The target was a bacterial Nudix hydrolase domain-containing protein.

Target sequence: MKKYVLGFLFSEDLKYVVLIKKINPKWQRGLLNGVGGKIEDQESSSDAMVREFKEETGVLTEKQDWHCFAKINRPNFYEMDIYCAFSNFAFDAKSVEKEEVFILEKDKLPNNIIPNLRWLIPLALDKQVDFSRPVLINEISKELK

Starting minibinder sequence: MHYPPKIEIYMRDKDGNDLQIIWDFDEFKFKAIAKNEKVLKNYKDLFKTAEKAFKEEIKKLKK

In silico complex, binder last:
Amino acid sequence: MKKYVLGFLFSEDLKYVVLIKKINPKWQRGLLNGVGGKIEDQESSSDAMVREFKEETGVLTEKQDWHCFAKINRPNFYEMDIYCAFSNFAFDAKSVEKEEVFILEKDKLPNNIIPNLRWLIPLALDKQVDFSRPVLINEISKELK
Amino acid sequence: MHYPPKIEIYMRDKDGNDLQIIWDFDEFKFKAIAKNEKVLKNYKDLFKTAEKAFKEEIKKLKK
């Protein structure tokens, strides 16, 4: 079972979001996504979120900055914890690794984004959904893989 | 790429209403499910963005 994190850091006025231009995996290449990666052995999900964000953007966050608002589960394949955070440290984000970092207006996202971001980003900012428990995104397998 | 046949999305609002979105990739159908039409209308914009995302994924799947 592979476990991943994905995070969206917004500016405090909710106008901007930090995204990265993916190189891997191949199906994401050239598309913008949130910052994320694989949770390592013996690593908590929230620790992975902090580590991945620092590695990709150079911005050091704390575990309590990140709120898990959604989870993806595909049985026998992968799980993903999806986080949001709100801090003007978003504007300190820079391209530290190979994947380029962008600080983009959330209402003017380019066409080259992972399509579900068009839904996940507004979801993260929704005021009526109860995020005391994350939104559950269950990917249903038809048959055994 | 291997897309799942279906994605079921579960959420709850602050009034305790259950909300569900179904993306059916076998039938190419989007459904938004709630207790009553008032709740559905309260979330119409959220559901509209989810439907747009579904249609973009269908375009990729059909290629």

All structures and binding outcomes described here were computed, and none was measured.

The first candidate changed the binder's tyrosine 3 to phenylalanine, lysine 6 to arginine and glutamate 8 to aspartate. Tyrosine 3 had grazed the target's Arg74. (Three-letter names will always denote target residues.) Positions 6 and 8, in the binder's first strand, had made backbone hydrogen bonds with Ile140 and Asn138 respectively, and both had packed on Ile140. Predicted binding was about unchanged, so the starting design remained the template. The shorter aspartate lost its packing, but both backbone pairings survived, which probably mattered more.

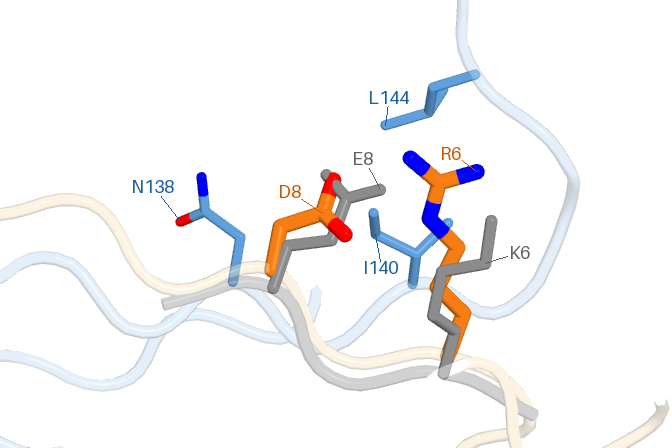
Lysine 6 to arginine and glutamate 8 to aspartate beside Asn138 and Ile140, with old side chains gray, new ones orange and target residues blue. Throughout, dashed lines are the polar contacts of just the one model drawn; the text counts only contacts that most of the models share.

The next edits were tyrosine 10 to proline, methionine 11 to leucine and lysine 60 to arginine. Tyrosine 10 had paired with the Leu136 backbone, methionine 11 had packed on Val129 and Val135, and lysine 60, in the helix, on Pro115. The modelled interaction got far weaker. The Leu136 pairing vanished, leucine kept only Val135, and arginine merely brushed Pro115. Proline was the likeliest cause, since it has no backbone NH to donate and fits poorly within a strand.

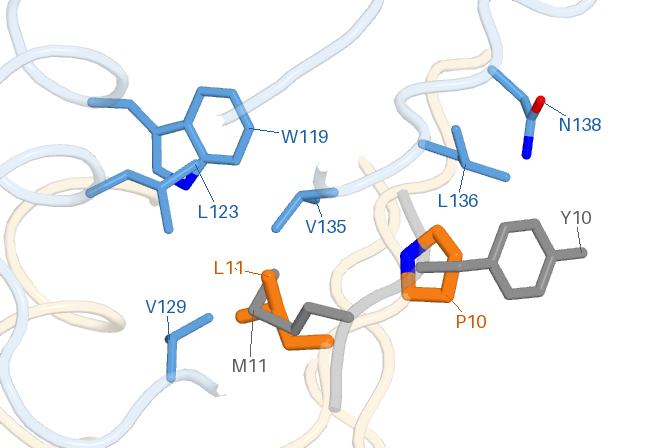
Tyrosine 10 to proline and methionine 11 to leucine near Val129, Val135 and Leu136.

Another candidate changed methionine 1 to arginine, glutamate 8 to arginine and asparagine 42 to leucine. The terminal methionine had rested on Trp27, glutamate 8 had paired with Asn138, and the helix's asparagine 42 had skimmed Gln128. It was predicted to bind worse. Position 8 kept its contacts and leucine grazed Asp126, but arginine 1 sat near Arg74, with which binder residues 2 and 4 lost contact. Repulsion between the positive charges may have contributed.

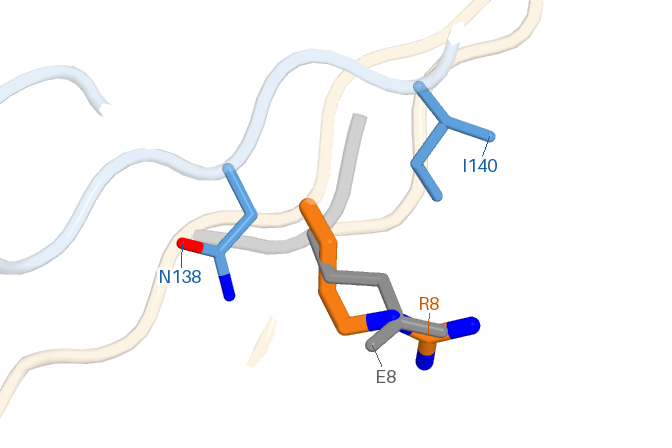
Glutamate 8 to arginine beside Asn138 and Ile140.

Methionine 1 to serine was then combined with two helix edits, aspartate 45 to alanine and glutamate 56 to arginine. Methionine had touched Trp27, aspartate had no lasting partner, and glutamate had formed a salt bridge with Arg118. This candidate came out ahead in the prediction and became the template. Neither serine nor alanine held a target contact, whereas arginine 56 hydrogen-bonded to Asn111 and packed on Arg118 despite their like charges. Arginines can stack their flat ends, which might explain the gain, though no edit was isolated.

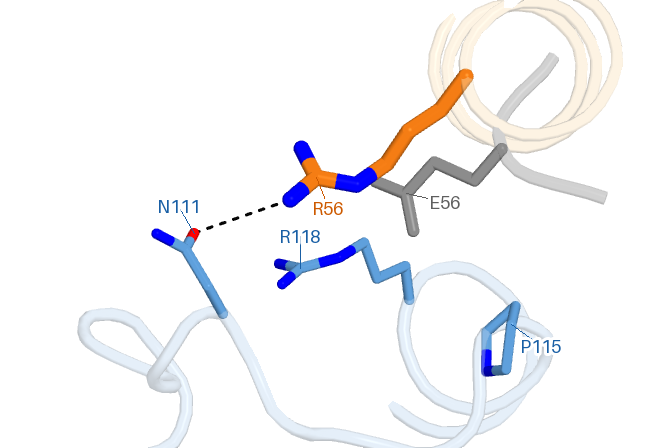
Glutamate 56 to arginine among Asn111, Pro115 and Arg118.

Next came isoleucine 9 to valine, isoleucine 21 to phenylalanine and alanine 50 to histidine. The old residues, from two strands and the helix, had all packed on Trp119, and isoleucine 9 also on Ile137. The calculation disfavored this set. Valine no longer reached Ile137 and phenylalanine found no steady partner, although histidine touched Pro115 and Asn116 and hydrogen-bonded to Trp119. The nonpolar fit around that tryptophan had probably been disturbed.

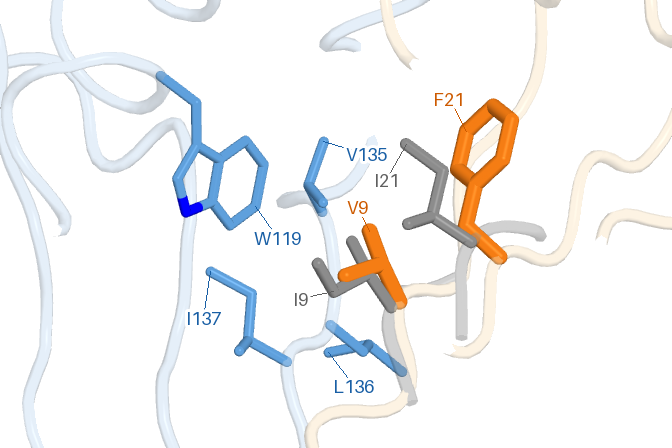
Isoleucine 9 to valine and isoleucine 21 to phenylalanine near Trp119 and Ile137.

The following candidate changed proline 5 to aspartate, leucine 46 to methionine and arginine 56 to aspartate. Proline, in the first strand, had packed on Ser141 and Lys142. Leucine had lightly touched Trp119, Leu123, Asp126 and Val129, and arginine had engaged Asn111 and Arg118. It came out behind in the prediction. Aspartate 5 added hydrogen bonds to the backbones of Ile140 and Lys142, and methionine packed on Trp119 and Pro122. Short aspartate 56, however, held no contact, a loss that may have outweighed those additions.

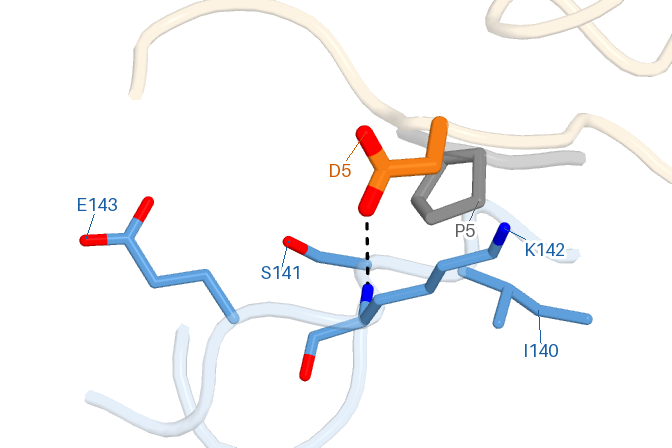
Proline 5 to aspartate alongside Ile140, Ser141 and Lys142.

Proline 5 to aspartate was tried again, now with tyrosine 43 to histidine and lysine 52 to aspartate in the helix. Proline had lain against Ser141 and Lys142, tyrosine had packed on Gln128 and hydrogen-bonded to its backbone, and lysine had no steady partner. The modelled interaction got stronger, and this candidate became the template. Aspartate 5 again bonded to the Ile140 and Lys142 backbones. Histidine kept only the packing on Gln128, position 52 stayed free, and the binder's threonine 49 and alanine 53 settled against Trp119. Replacing proline supplied a backbone NH, plausibly reinforcing the strand pairing, although the credit could be shared.

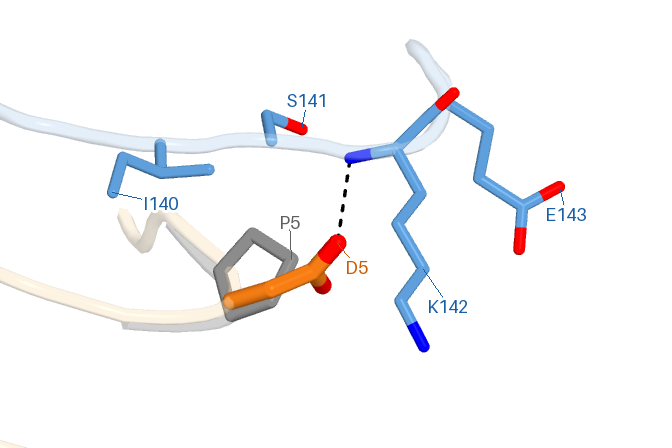
Proline 5 to aspartate next to Ile140, Ser141 and Lys142.

The next candidate carried aspartate 13 to asparagine, alanine 53 to serine and arginine 56 to glutamate. Aspartate, at the end of the first strand, had brushed Gln128, Val129 and Asp130. Alanine had packed on Trp119, and arginine on Arg118. It was predicted to bind much worse. Asparagine packed on Gln128, serine left Trp119, and glutamate did not recover the starting design's salt bridge. A second setback with an acid at position 56 suggested that arginine suited this site better.

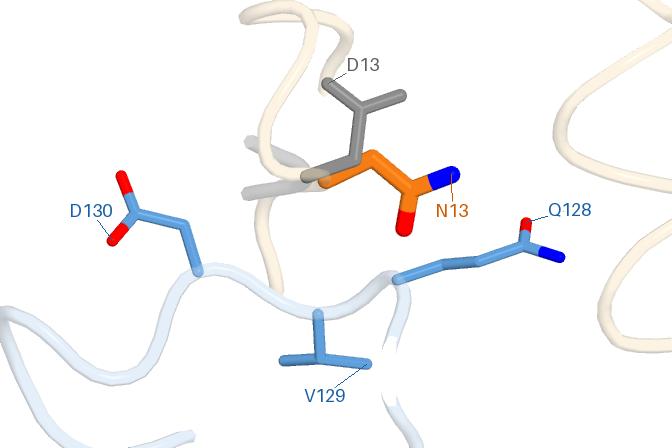
Aspartate 13 to asparagine near Gln128, Val129 and Asp130.

Isoleucine 7 to asparagine was then paired with aspartate 13 to tyrosine and glutamate 57 to isoleucine. Isoleucine 7 had packed on Glu139 from the first strand, aspartate had skimmed the Gln128 to Asp130 loop, and glutamate had met Pro115 from the helix. The calculation strongly disfavored this candidate. No reliable bound arrangement emerged, so contacts could not explain the result. A polar residue at position 7 or a bulky ring at 13 might have unsettled the strand.

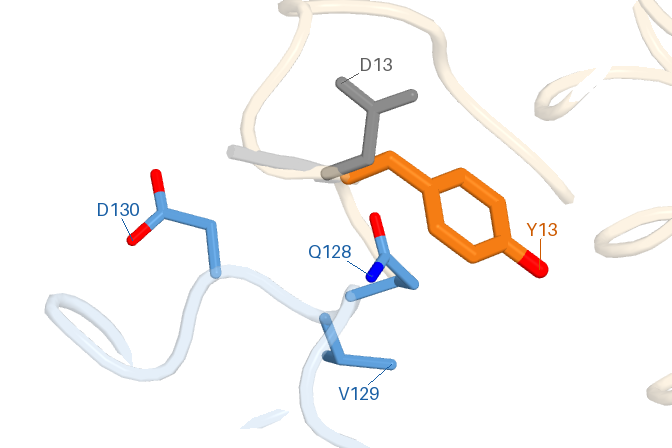
Aspartate 13 to tyrosine, with Gln128, Val129 and Asp130.

Another candidate changed arginine 12 to lysine, aspartate 13 to asparagine and lysine 31 to alanine. Arginine had paired with the Asp130 backbone while lying near the positive Arg133. Aspartate had grazed the neighboring target loop, and lysine 31, in the third strand, had no steady partner. The prediction stayed about level. Lysine 12 kept the pairing without the close approach to Arg133, and the other positions behaved as before. Asparagine 13 thus seemed unlikely to have caused the earlier drop by itself.

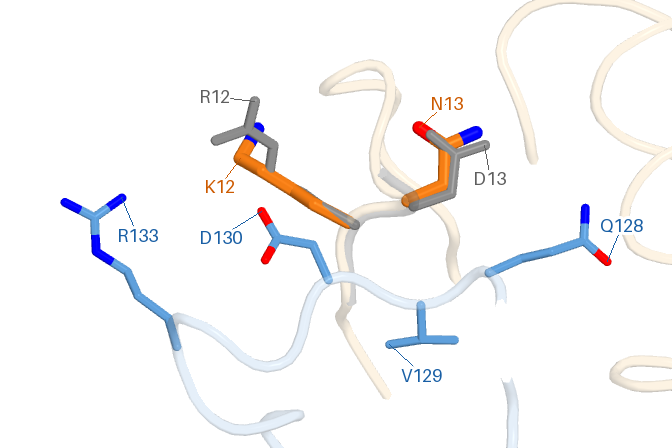
Arginine 12 to lysine and aspartate 13 to asparagine near Asp130 and Arg133.

Then came tyrosine 10 to asparagine, methionine 11 to leucine and alanine 53 to serine. The old residues had, respectively, paired with Leu136, packed on Val129 and Val135, and rested on Trp119. The modelled interaction held roughly steady, and the template was kept. Asparagine preserved the backbone pairing and leucine both valine contacts, while serine only brushed Pro115 and Trp119. Position 10 apparently needed its backbone more than its ring. Tolerance of leucine and serine here also pointed to proline 10 and glutamate 56 as the causes of earlier losses.

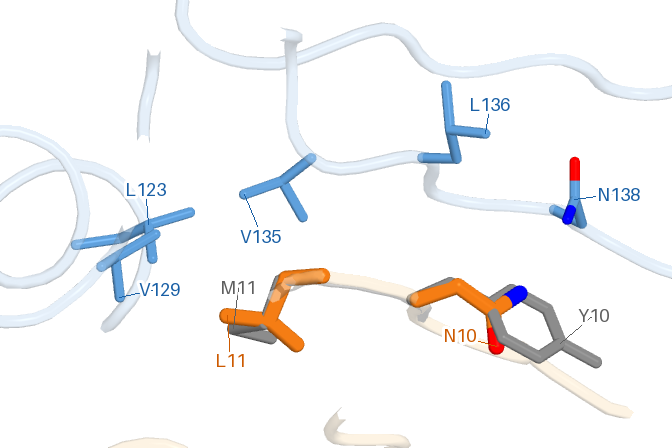
Tyrosine 10 to asparagine and methionine 11 to leucine beside Val129, Val135 and Leu136.

The edits that followed were histidine 2 to tryptophan, glutamate 8 to tyrosine and threonine 49 to arginine. Histidine had packed on Trp27, glutamate had paired with Asn138 and touched Ile140, and threonine had met Trp119 and Pro122. This candidate came out about even in the prediction. Tryptophan kept Trp27 and added a backbone hydrogen bond to Arg74, tyrosine reproduced glutamate's contacts, and arginine retained only Pro122. Either these changes mattered little or they offset one another.

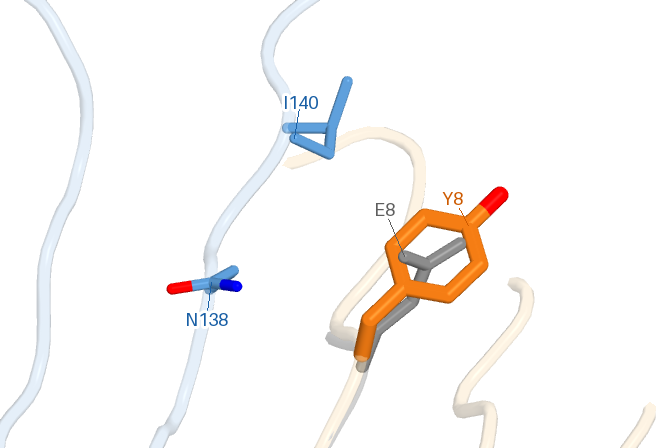
Glutamate 8 to tyrosine beside Asn138 and Ile140.

Methionine 11 to leucine returned, with tryptophan 23 to leucine and asparagine 36 to serine. Methionine had packed on Val129 and Val135, and tryptophan, in the second strand, on Trp119. Asparagine had sat in a loop without a target partner. The calculation showed no clear preference. Both leucines kept their predecessors' contacts and serine stayed free, suggesting that nonpolar character mattered more than exact shape at positions 11 and 23.

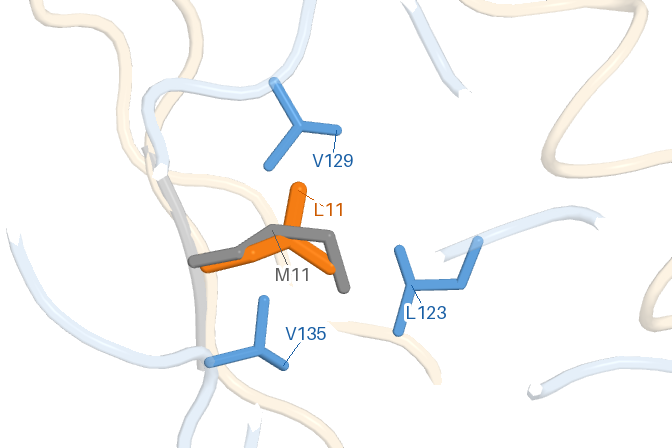
Methionine 11 to leucine among Leu123, Val129 and Val135.

A further candidate changed arginine 12 to lysine, phenylalanine 25 to tyrosine and glutamate 57 to valine. Arginine had paired with Asp130 near Arg133, the loop phenylalanine had no lasting target contact, and glutamate had packed on Pro115. It was predicted to bind about as well as the template. Lysine kept the pairing, tyrosine stayed unengaged, and valine still touched Pro115, so that contact did not appear to need a charge.

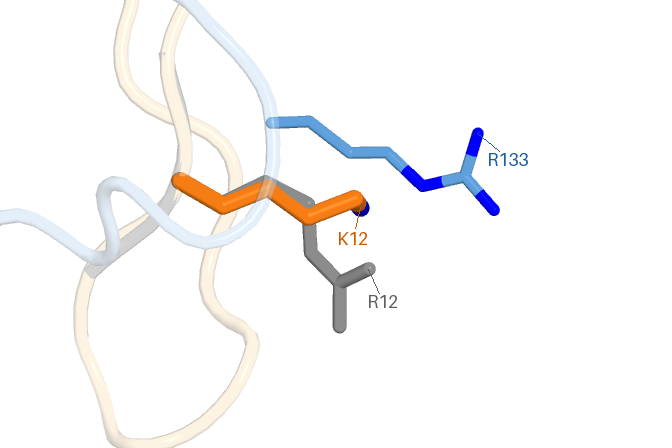
Arginine 12 to lysine near Arg133.

Next, aspartate 5 to glycine accompanied lysine 6 to isoleucine and leucine 46 to lysine. Aspartate had bonded to Ile140 and Lys142 and packed on Ser141, lysine 6 had paired with Ile140, and leucine had lightly touched Leu123, Asp126 and Val129. The candidate fell far behind in the prediction. Glycine kept only the Ile140 pairing, isoleucine added packing on Ile140 and Lys142, and lysine 46 moved to Gln128. Flexible glycine may have loosened the strand, and a charge at position 46 probably suited its largely nonpolar surroundings poorly.

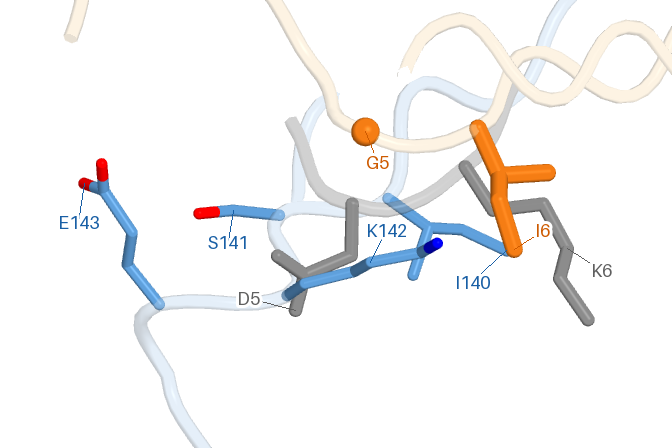
Aspartate 5 to glycine and lysine 6 to isoleucine along Ile140, Ser141 and Lys142.

Another set comprised aspartate 26 to serine, glutamate 57 to aspartate and lysine 60 to arginine. Aspartate 26, in a loop, had formed a salt bridge with Lys142. Glutamate had packed on Pro115, which lysine had only grazed. Predicted binding hardly moved. The salt bridge disappeared, and arginine 60 took over the Pro115 packing from position 57. The bridge was probably worth little, as is common for charge pairs exposed to water.

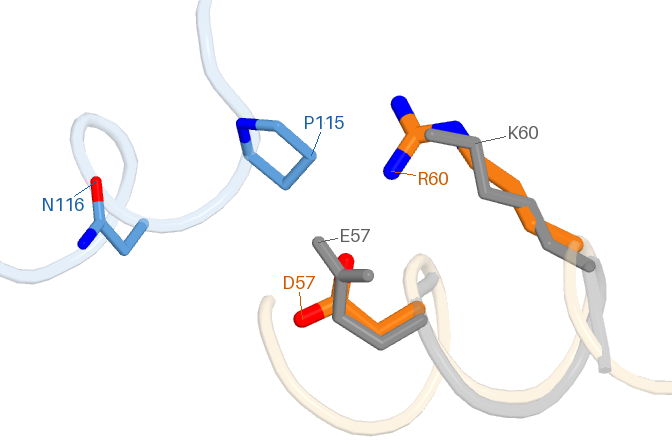
Glutamate 57 to aspartate and lysine 60 to arginine near Pro115 and Asn116.

Methionine 11 to arginine was combined with arginine 12 to lysine and alanine 53 to glycine. Methionine had packed on Val129 and Val135, arginine had paired with Asp130, and alanine had rested on Trp119. The modelled interaction became much weaker. Arginine 11 formed a salt bridge with Asp126 and bonded to the Gln128 backbone, but left Val129. Backbone pairing was lost at binder positions 12 and 14, and glycine held no contact. Since lysine 12 had been tolerated twice, the likelier causes were a charge in the nonpolar patch and a glycine weakening the helix.

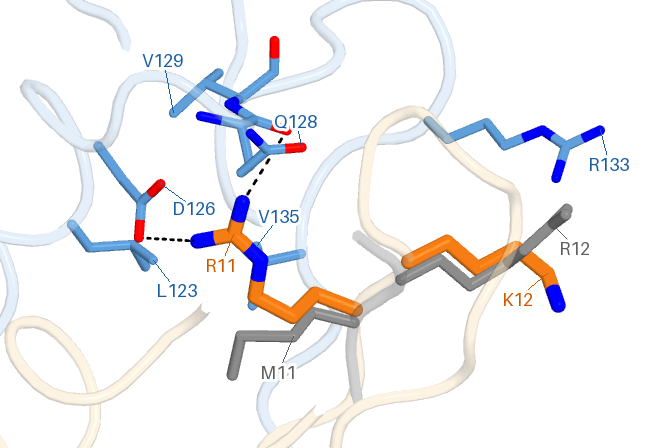
Methionine 11 to arginine and arginine 12 to lysine among Asp126, Val129, Arg133 and Val135.

The best design was therefore the last template, which was predicted to bind far better than the start, with a confidently modelled interface. It carried methionine 1 to serine, proline 5 to aspartate, tyrosine 43 to histidine, aspartate 45 to alanine, lysine 52 to aspartate and glutamate 56 to arginine.

Final sequence: SHYPDKIEIYMRDKDGNDLQIIWDFDEFKFKAIAKNEKVLKNHKALFKTAEDAFKREIKKLKK

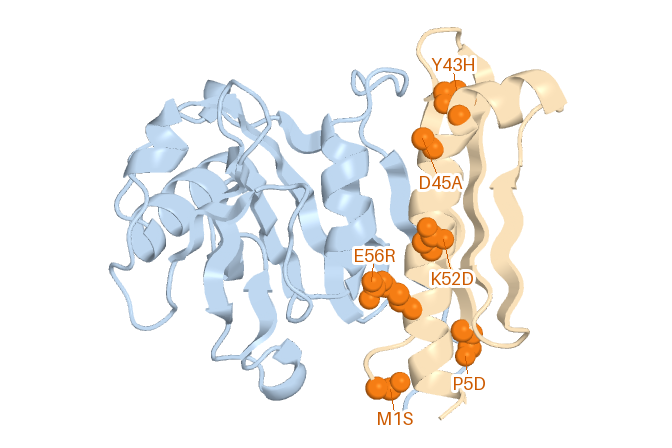
The final complex, with the target pale blue, the binder pale orange and side chains that differ from the start as orange spheres.

Overall, the predictions favored a binder whose positions 5 to 14 kept unbroken backbone pairing with Ile140, Asn138, Leu136, Asp130 and Gln128. Aspartate suited position 5, while 8 and 10 accepted quite different side chains. Nonpolar residues were favored at the interface's center: isoleucine at 9 against Trp119 and Ile137, methionine or leucine at 11 against Val129 and Val135, and tryptophan or leucine at 23 against Trp119. The helix fared best with leucine at 46, alanine or serine at 53, and arginine at 56 against Arg118.

Because edits always came in groups, each preference remained an inference. With that caution, the predictions argued against proline within the pairing strand, glycine at 5 or 53, positive charges at 11 or 46, and acids at 56. A new salt bridge did not appear to make up for lost backbone pairing and nonpolar packing.